Designing a minibinder against Ferrovibrio SecB

The surface covered by our binder consisted of an exposed β-strand and the helices beside it, with a hydrophobic patch in the middle and charged residues around the rim. It belongs to SecB, the protein-export chaperone, from Ferrovibrio. All structures and outcomes here are model predictions, and none was checked by experiment.

The target sequence: MTDTANPPPGFNPENAPRFGLNAQYTKDLSFEHPMAPRTFGMNAAPQISVNVGTQAERVNDTMFEVTLRILCEAKHGEETAFVVDLHYAGLFTIANIPPEHIEPLLLVEAPRLLFPFARRIVADATRDGGMPPLMLDPIDFLQQYQRSKQLEAEQKQNQNLA

The starting minibinder, 89 residues long: EEYRVLTIDVDPESEDEENPLYMVIVRGYKYENGELELESVEVYYFVTKEQLKEIIRYYKRKAKGYILAVDLEGVDDEELKKEIEKILQ

The predicted pose of the binder on its target:
């Protein structure tokens, strides 16, 4: 019996579960500084708001594009000082993975891999805009996902008690 | 025969009752031959109630030709629920 050409019974690499990042890229980046140059004369820091979202879209049977959108707005009162709007994406293989496990890969693992790069791009854009680099706080994507799933399960149980 | 479904789930994300924040998950499915296949997921983190209403307006417009289902069980603010239901009319 030769074992060089025969993998173990039941194993087929083409059917093995796969999760991988094939490419990552900026889909869109904008920086606007409408208060320039007045921002440099202000004696107080602007108020910063940060909105983060994750979008995943199926490309084909085995691939998803996952996009982080990061919108940072800086205001003095009601006036916009500067804005950064970043769409940063990765192309992911998700193959031979049970359907119930796909969503955690899209909402936890994929954005976890992309976020450090997006964070640096935002910091670079604000620095290049003449402002102190804006360093985004880390996001615990796993904790957010687990909390959401747990709360949804508890709410459905309470609903059934009515 | 196939059709598409959008579901929107809204969950509380902060403990601050005066300035509540939400997490919004929008899932897109294709229904075909008795099965739903996940085609898209979009998540908005730390969303204010005004931003939540804008998200709902956006997906109501985008859902033309979709079955749209919105789950507001995570929203304790009854006035906000009424405002969202009015948007969905």
């Amino acid at each position: 019996m030769t074992d060089t050409a025969n993998p173990p019974p039941g194993f087929n690499p083409e059917n093995a579960p796969r999760f991988g990042l094939n490419a990552q890229y900026t889909k869109d980046l904008s920086f606007e500084h409408p208060m320039a140059p007045r921002t440099f004369g202000m004696n107080a820091a602007p108020q910063i708001s940060v909105n983060v979202g994750t979008q995943a879209e199926r490309v084909n049977d085995t691939m998803f594009e996952v996009t982080l959108r990061i919108l940072c707005e800086a205001k003095h009162g009601e006036e916009t000082a500067f804005v950064v709007d970043l769409h940063y994406a990765g192309l992911f293989t998700i193959a031979n993975i049970p359907p119930e496990h796909i969503e955690p890969l899209l909402l936890v693992e994929a954005p976890r891999l992309l976020f450090p790069f997006a964070r640096r791009i935002v910091a670079d854009a604000t620095r290049d805009g003449g402002m102190p680099p804006l360093m985004l706080d880390p996001i615990d994507f796993l904790q957010q996902y687990q909390r959401s799933k747990q709360l949804e399960a508890e709410q459905k149980q309470n609903q059934n008690l009515a | 025969e196939e059709y598409r479904v959008l579901t929107i789930d809204v969950d509380p994300e902060s403990e601050d009752e005066e300035n509540p924040l939400y997490m919004v998950i929008v899932r897109g499915y294709k229904y075909e031959n008795g099965e739903l296949e996940l085609e898209s997921v979009e998540v908005y983190y730390f969303v204010t109630k005004e931003q939540l209403k804008e998200i709902i307006r956006y997906y109501k417009r985008k859902a033309k030709g979709y079955i749209l289902a919105v789950d507001l069980e995570g929203v304790d603010d009854e006035e906000l629920k009424k405002e969202i239901e009015k948007i969905l009319q």

At the outset, the binder's third strand paired with the target's exposed strand, making backbone hydrogen bonds to Val52, Thr54, Ala56 and Arg58. Binder Val41 and Val43 faced the hydrophobic patch formed by target Leu106 and Leu107. Salt bridges joined binder Glu37 to target Arg58, and binder Arg27 to target Glu103. Each step edited the working design, meaning the best binder so far.

1. Val41→Ile/Val43→Asp/Gln51→Glu raised predicted affinity greatly and became the working design. On the third strand, Ile41 kept valine's contacts and also reached target Ala56 and Glu103, so its extra carbon may have filled the site better. Asp43 gave up target Leu107 to rest against Thr54, adding a hydrogen bond to its backbone. In the binder's first helix, Glu51 lost the bond to target Asn51. Binder Tyr45 also let go of target Val52, and binder Asp11 lost its bond to target Ser148. Because the edits came together, this step could not apportion the gain.

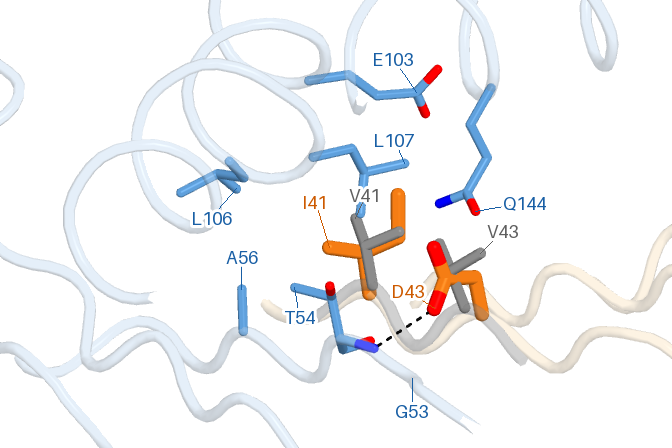
Val41→Ile and Val43→Asp, with old side chains in gray and new ones in orange, beside target residues in blue, including Thr54, Ala56, Leu106 and Leu107. Only one of the repeated predictions is pictured each time, with dashes for its possible hydrogen bonds; the text follows the consensus of the predictions, so the two can differ.

2. Glu37→Tyr ranked far worse and was dropped. This third-strand glutamate had lain against target Arg58 and formed a salt bridge with it, which a neutral tyrosine cannot do. That loss is a plausible cause, although the variant could not be placed reliably on the target.

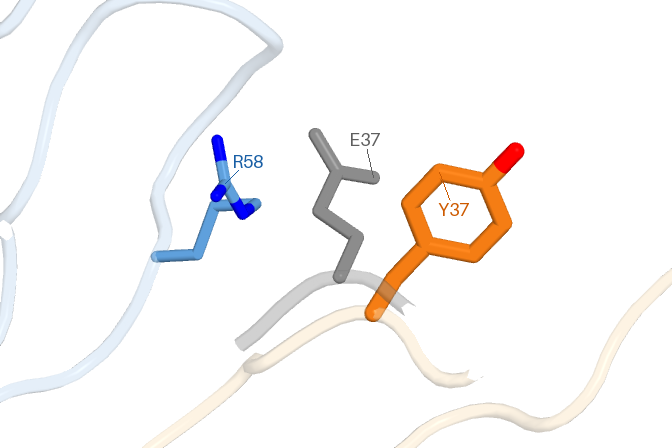
Glu37→Tyr beside target Arg58.

3. With Glu13→Arg/Glu37→Ile/Glu42→Gln, predicted affinity fell steeply, and the working design stood. In a binder loop, Arg13 gained hydrogen bonds to target Gln144 but brought a positive charge close to target Arg147. Ile37 only grazed target Arg58, with no salt bridge, while Gln42 added a bond to the backbone of target Thr54. Binder Ile41 also lost its packing against target Ala56. Poorer charge pairing may have outweighed the new hydrogen bonds.

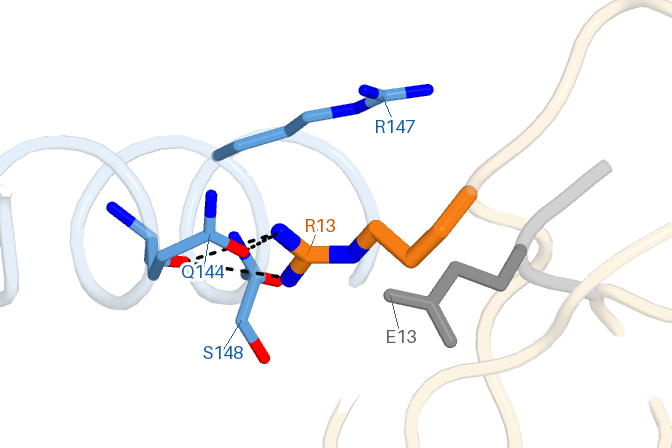
Glu13→Arg with target Gln144, Arg147 and Ser148.

4. Asp43→Ser underperformed badly in silico, so aspartate stayed. Serine preserved the hydrogen bonds to target Thr54 but no longer packed against it, and binder Ile41 came away from target Ala56. Binder Tyr45 recovered target Val52 and binder Glu13 bonded to target Gln144, without making up the difference. A close fit in the middle of the strand may have mattered more than added bonds elsewhere.

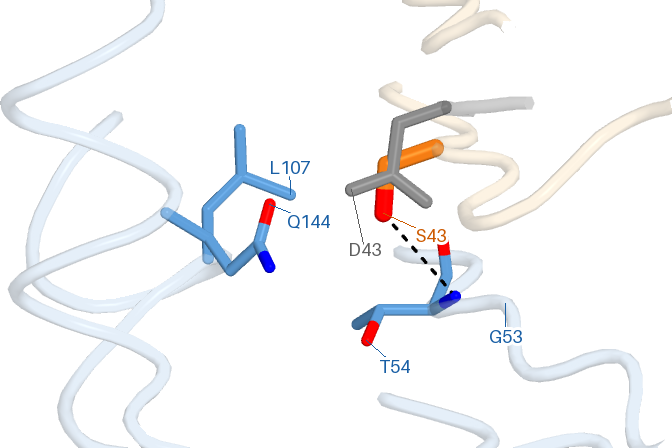
Asp43→Ser with target Gly53, Thr54, Leu107 and Gln144.

5. Met23→Arg/Leu38→Ala/Tyr45→Trp ranked far below the working design and was set aside. Met23, on the second strand, had touched target Ser148. On the third, Leu38 had made a backbone hydrogen bond to target Arg58, and Tyr45 had leaned on and bonded to target Gln144. Added charge or bulk may have fitted poorly against that helix, but no dependable complex emerged to show it.

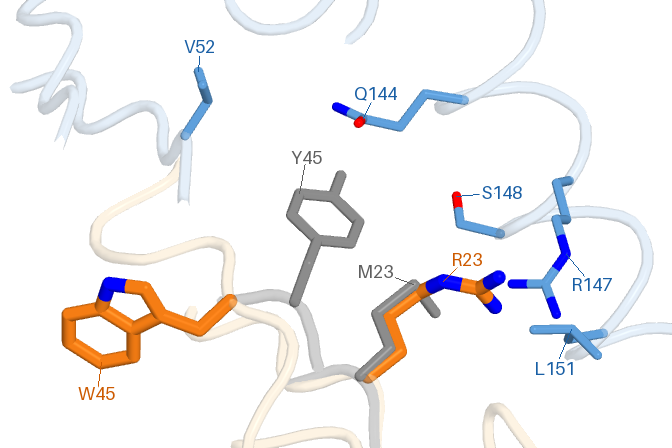
Tyr45→Trp and Met23→Arg, laid onto the earlier design's pose, near target Val52, Gln144, Arg147 and Ser148.

6. Arg27→Leu sharply decreased predicted affinity and was discarded. From the second strand, arginine had paired with target Glu103 while sitting near the like charge of target Lys149. Leucine removed attraction and repulsion alike. Its placement was uncertain, but the result suggests that the salt bridge was worth more than the repulsion cost.

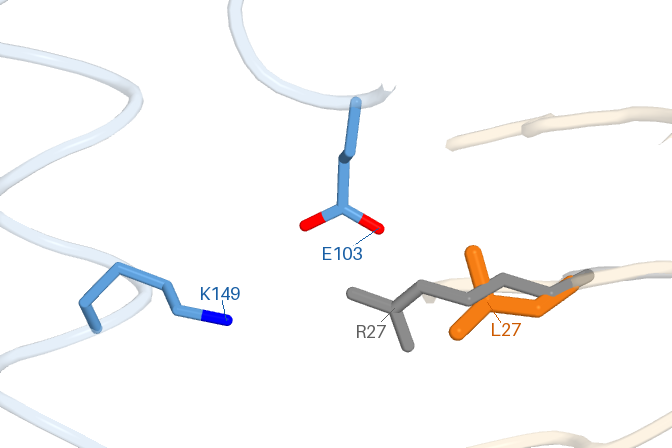
Arg27→Leu, overlaid on the earlier pose, with target Glu103 and Lys149.

7. Glu37→Pro/Glu42→Pro also ranked far worse, leaving the working design unchanged. The glutamates had contacted target Arg58 and Gln55, respectively, and the variant found no clear binding position. Proline lacks both their charge and a backbone amide hydrogen, so it may have disturbed the pairing strand as well as removing the salt bridge.

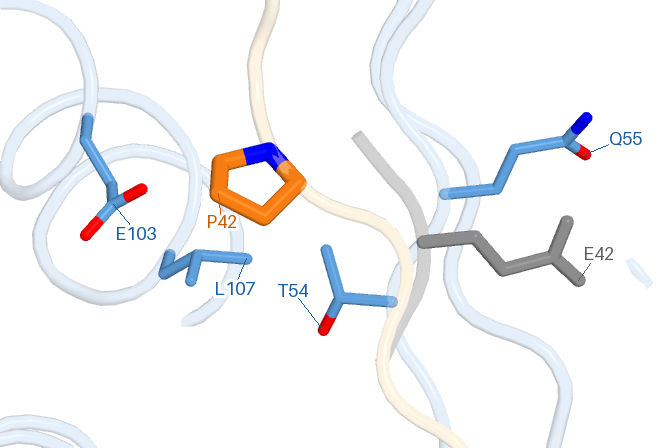
Glu42→Pro, superimposed on the earlier pose, near target Thr54 and Gln55.

8. Leu38→Gly brought a large drop in predicted affinity and was not kept. Leucine's bond to target Arg58 had used the backbone, which glycine retains, so that contact does not explain the result, and the new arrangement was unresolved. Glycine's flexibility may have loosened the strand.

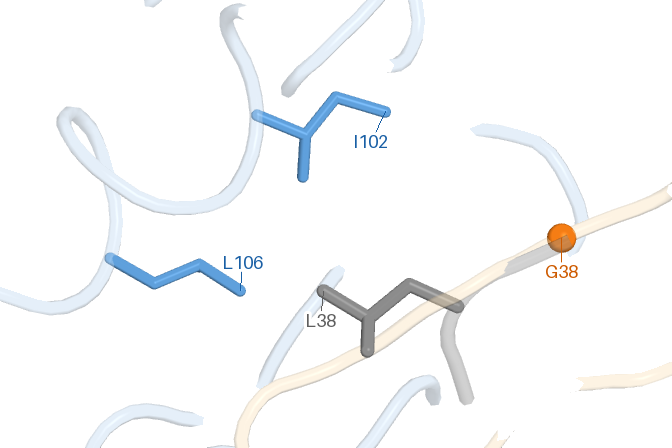
Leu38→Gly, placed on the earlier pose, with target Ile102 and Leu106.

9. Glu39→Asp/Asp43→Glu fell far short in silico and was rejected. These positions had paired through their backbones with target Arg58 and Thr54, respectively. Both edits conserved charge, which points to side-chain length or strand preference, though without a trustworthy complex the cause remained open.

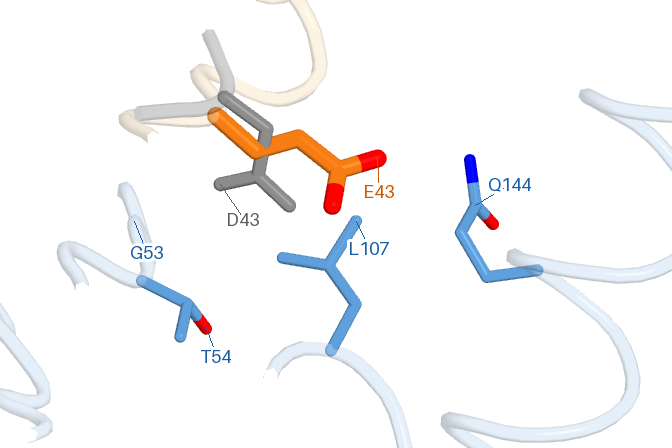
Asp43→Glu among target Gly53, Thr54, Leu107 and Gln144.

10. Pro12→Ala/Glu13→Met/Asp43→Met ranked much worse and went no further. Ala12 picked up the backbone bond to target Arg147 that Glu13 had made, while Met13 only brushed the target. Met43 reached target Leu107 and Gln144 but kept only the backbone pairing with Thr54, and binder Ile41 again lost target Ala56. Extra hydrophobic contact was not enough to carry this combination.

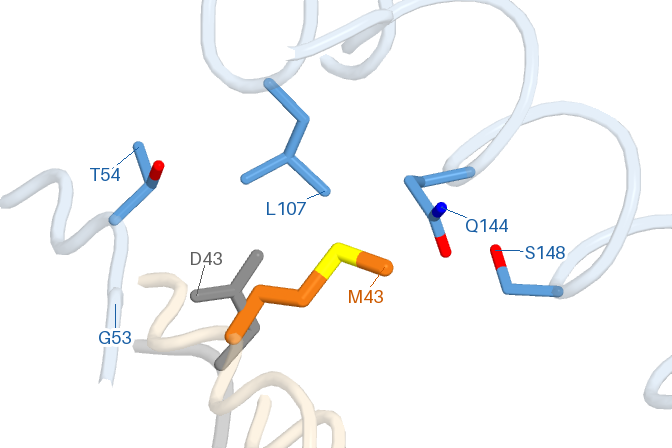
Asp43→Met with target Thr54, Leu107, Gln144 and Ser148.

11. For Glu13→Tyr/Arg27→Lys/Ile41→Ser, predicted affinity decreased greatly, and none of the edits was retained. The old residues had engaged target Arg147, Glu103 and the leucine patch, respectively; the new contacts could not be assigned with confidence. A small, polar serine seems a poor partner for leucines, but the other edits may have contributed.

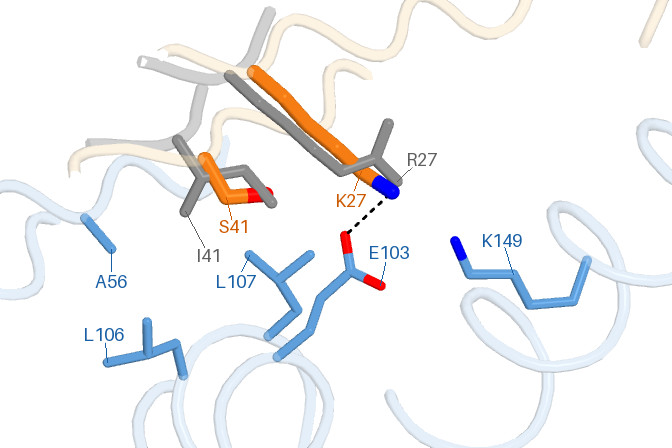
Ile41→Ser and Arg27→Lys with target Ala56, Glu103, Leu106, Leu107 and Lys149.

12. Asp11→Glu/Glu37→Arg/Leu38→Ile underperformed by a wide margin in silico and was abandoned. Asp11, on the first strand, had only skimmed target Gln155, whereas Glu37 and Leu38 had both held target Arg58. Reversing the charge at position 37 could have turned attraction into repulsion, although the modelled complex was too uncertain to confirm this.

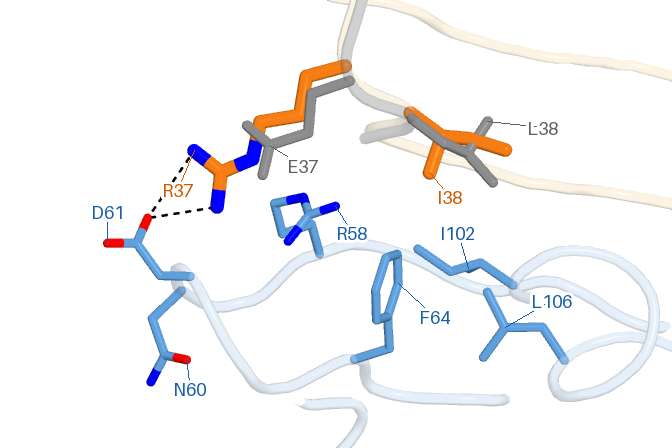
Glu37→Arg and Leu38→Ile near target Arg58, Asp61, Phe64 and Leu106.

13. Ile41→Met/Tyr45→Asn/Gly74→Ser ranked far worse, and the working design held. Ile41 had covered the target's leucines, Tyr45 had met target Gln144, and Gly74, in a loop, had lightly touched target Gln155. No reliable pose resulted. Losing a branched side chain and an aromatic ring, both well suited to strands, may have weakened the pairing edge.

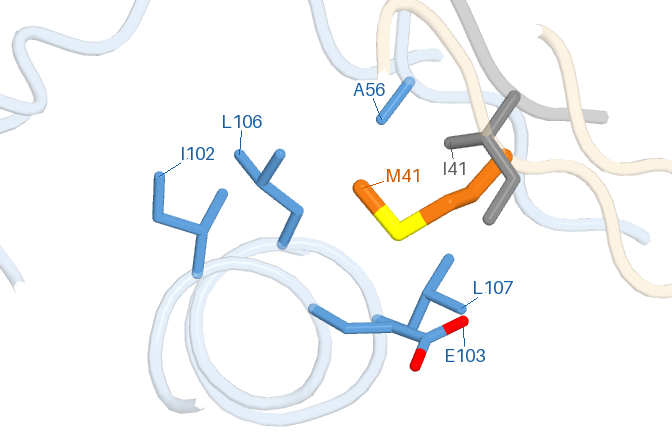
Ile41→Met with target Ala56, Glu103, Leu106 and Leu107.

14. Ile25→Leu increased predicted affinity and was carried forward. On the second strand, isoleucine had made only glancing contact with target Ser148, whereas leucine settled against target Leu107. The two side chains are the same size, so moving the branch point probably brought the hydrophobic patch within reach.

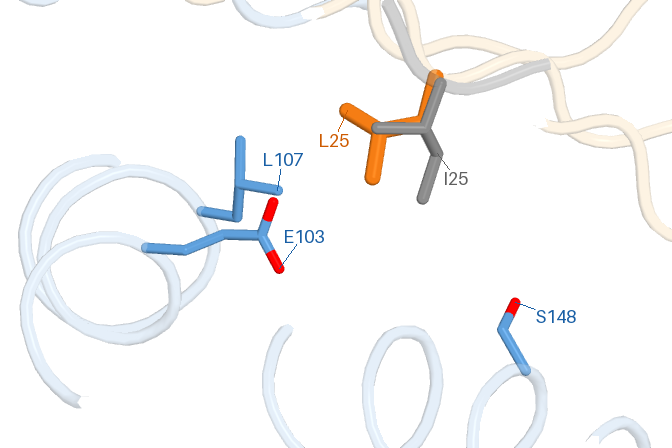
Ile25→Leu with target Glu103, Leu107 and Ser148.

15. Asp11→Phe/Phe46→Met outperformed the new working design in silico and replaced it. Where Asp11 had scarcely reached target Ser148, Phe11 lay along the target helix against Ser148, Leu151, Glu152 and Gln155. On the third strand, Met46 kept a backbone bond to target Asn51 but lost the packing against target Gln144. Binder Pro12 gained a bond to target Arg147, binder Tyr44 switched its bonding from target Gln144's side chain to its backbone and to Ser148, and binder Leu25 left target Leu107. The ring's broad contact is an appealing explanation, but neither edit was tried alone.

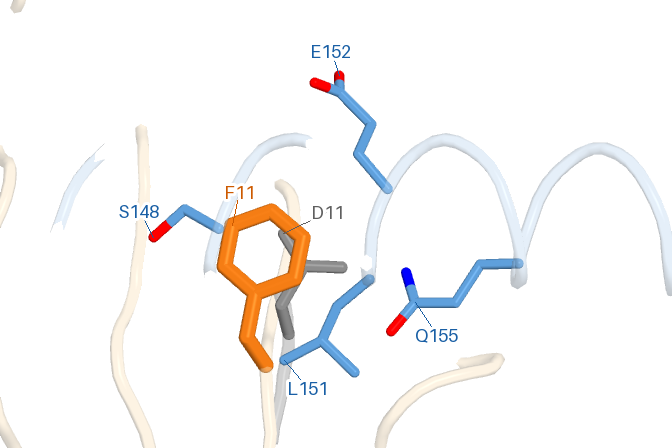
Asp11→Phe with target Ser148, Leu151, Glu152 and Gln155.

That design was the best overall and ranked far better than the start, with a confidently predicted interface. It carried Asp11→Phe/Ile25→Leu/Val41→Ile/Val43→Asp/Phe46→Met/Gln51→Glu.

The final sequence: EEYRVLTIDVFPESEDEENPLYMVLVRGYKYENGELELESIEDYYMVTKEELKEIIRYYKRKAKGYILAVDLEGVDDEELKKEIEKILQ

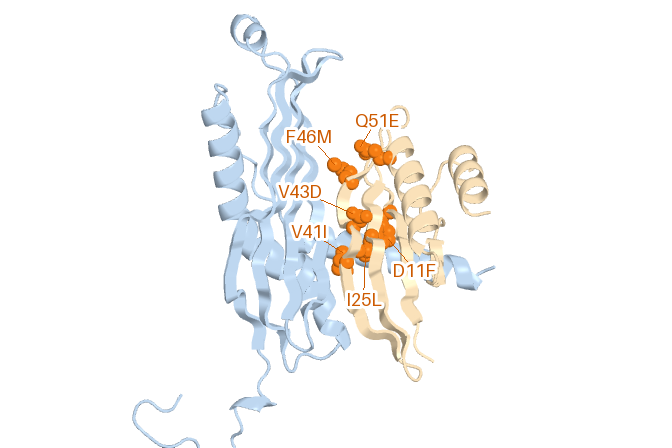
The whole final complex, with the target in pale blue, the binder in pale orange and side chains that differ from the start as orange spheres.

So what did this target want? The predictions favored a binder strand paired with target Thr54, Ala56 and Arg58, carrying a branched hydrophobic residue, Ile41, toward target Leu107. They favored an acid at binder position 37 for target Arg58, and arginine at 27 for target Glu103. Leucine was preferred to isoleucine at 25, and aspartate to serine at 43, although in the final model binder Tyr44 had taken over the pairing with target Thr54 and also packed against the helices. An aromatic ring at binder position 11 appeared to suit the helix around target Leu151, with the caveat that it arrived alongside Met46.

The predictions argued against removing either of those salt bridges or putting glycine at binder position 38. Less directly, since those edits came in groups, they also disfavored prolines in the pairing strand, a positive charge facing target Arg58, and a small polar residue over the leucine patch.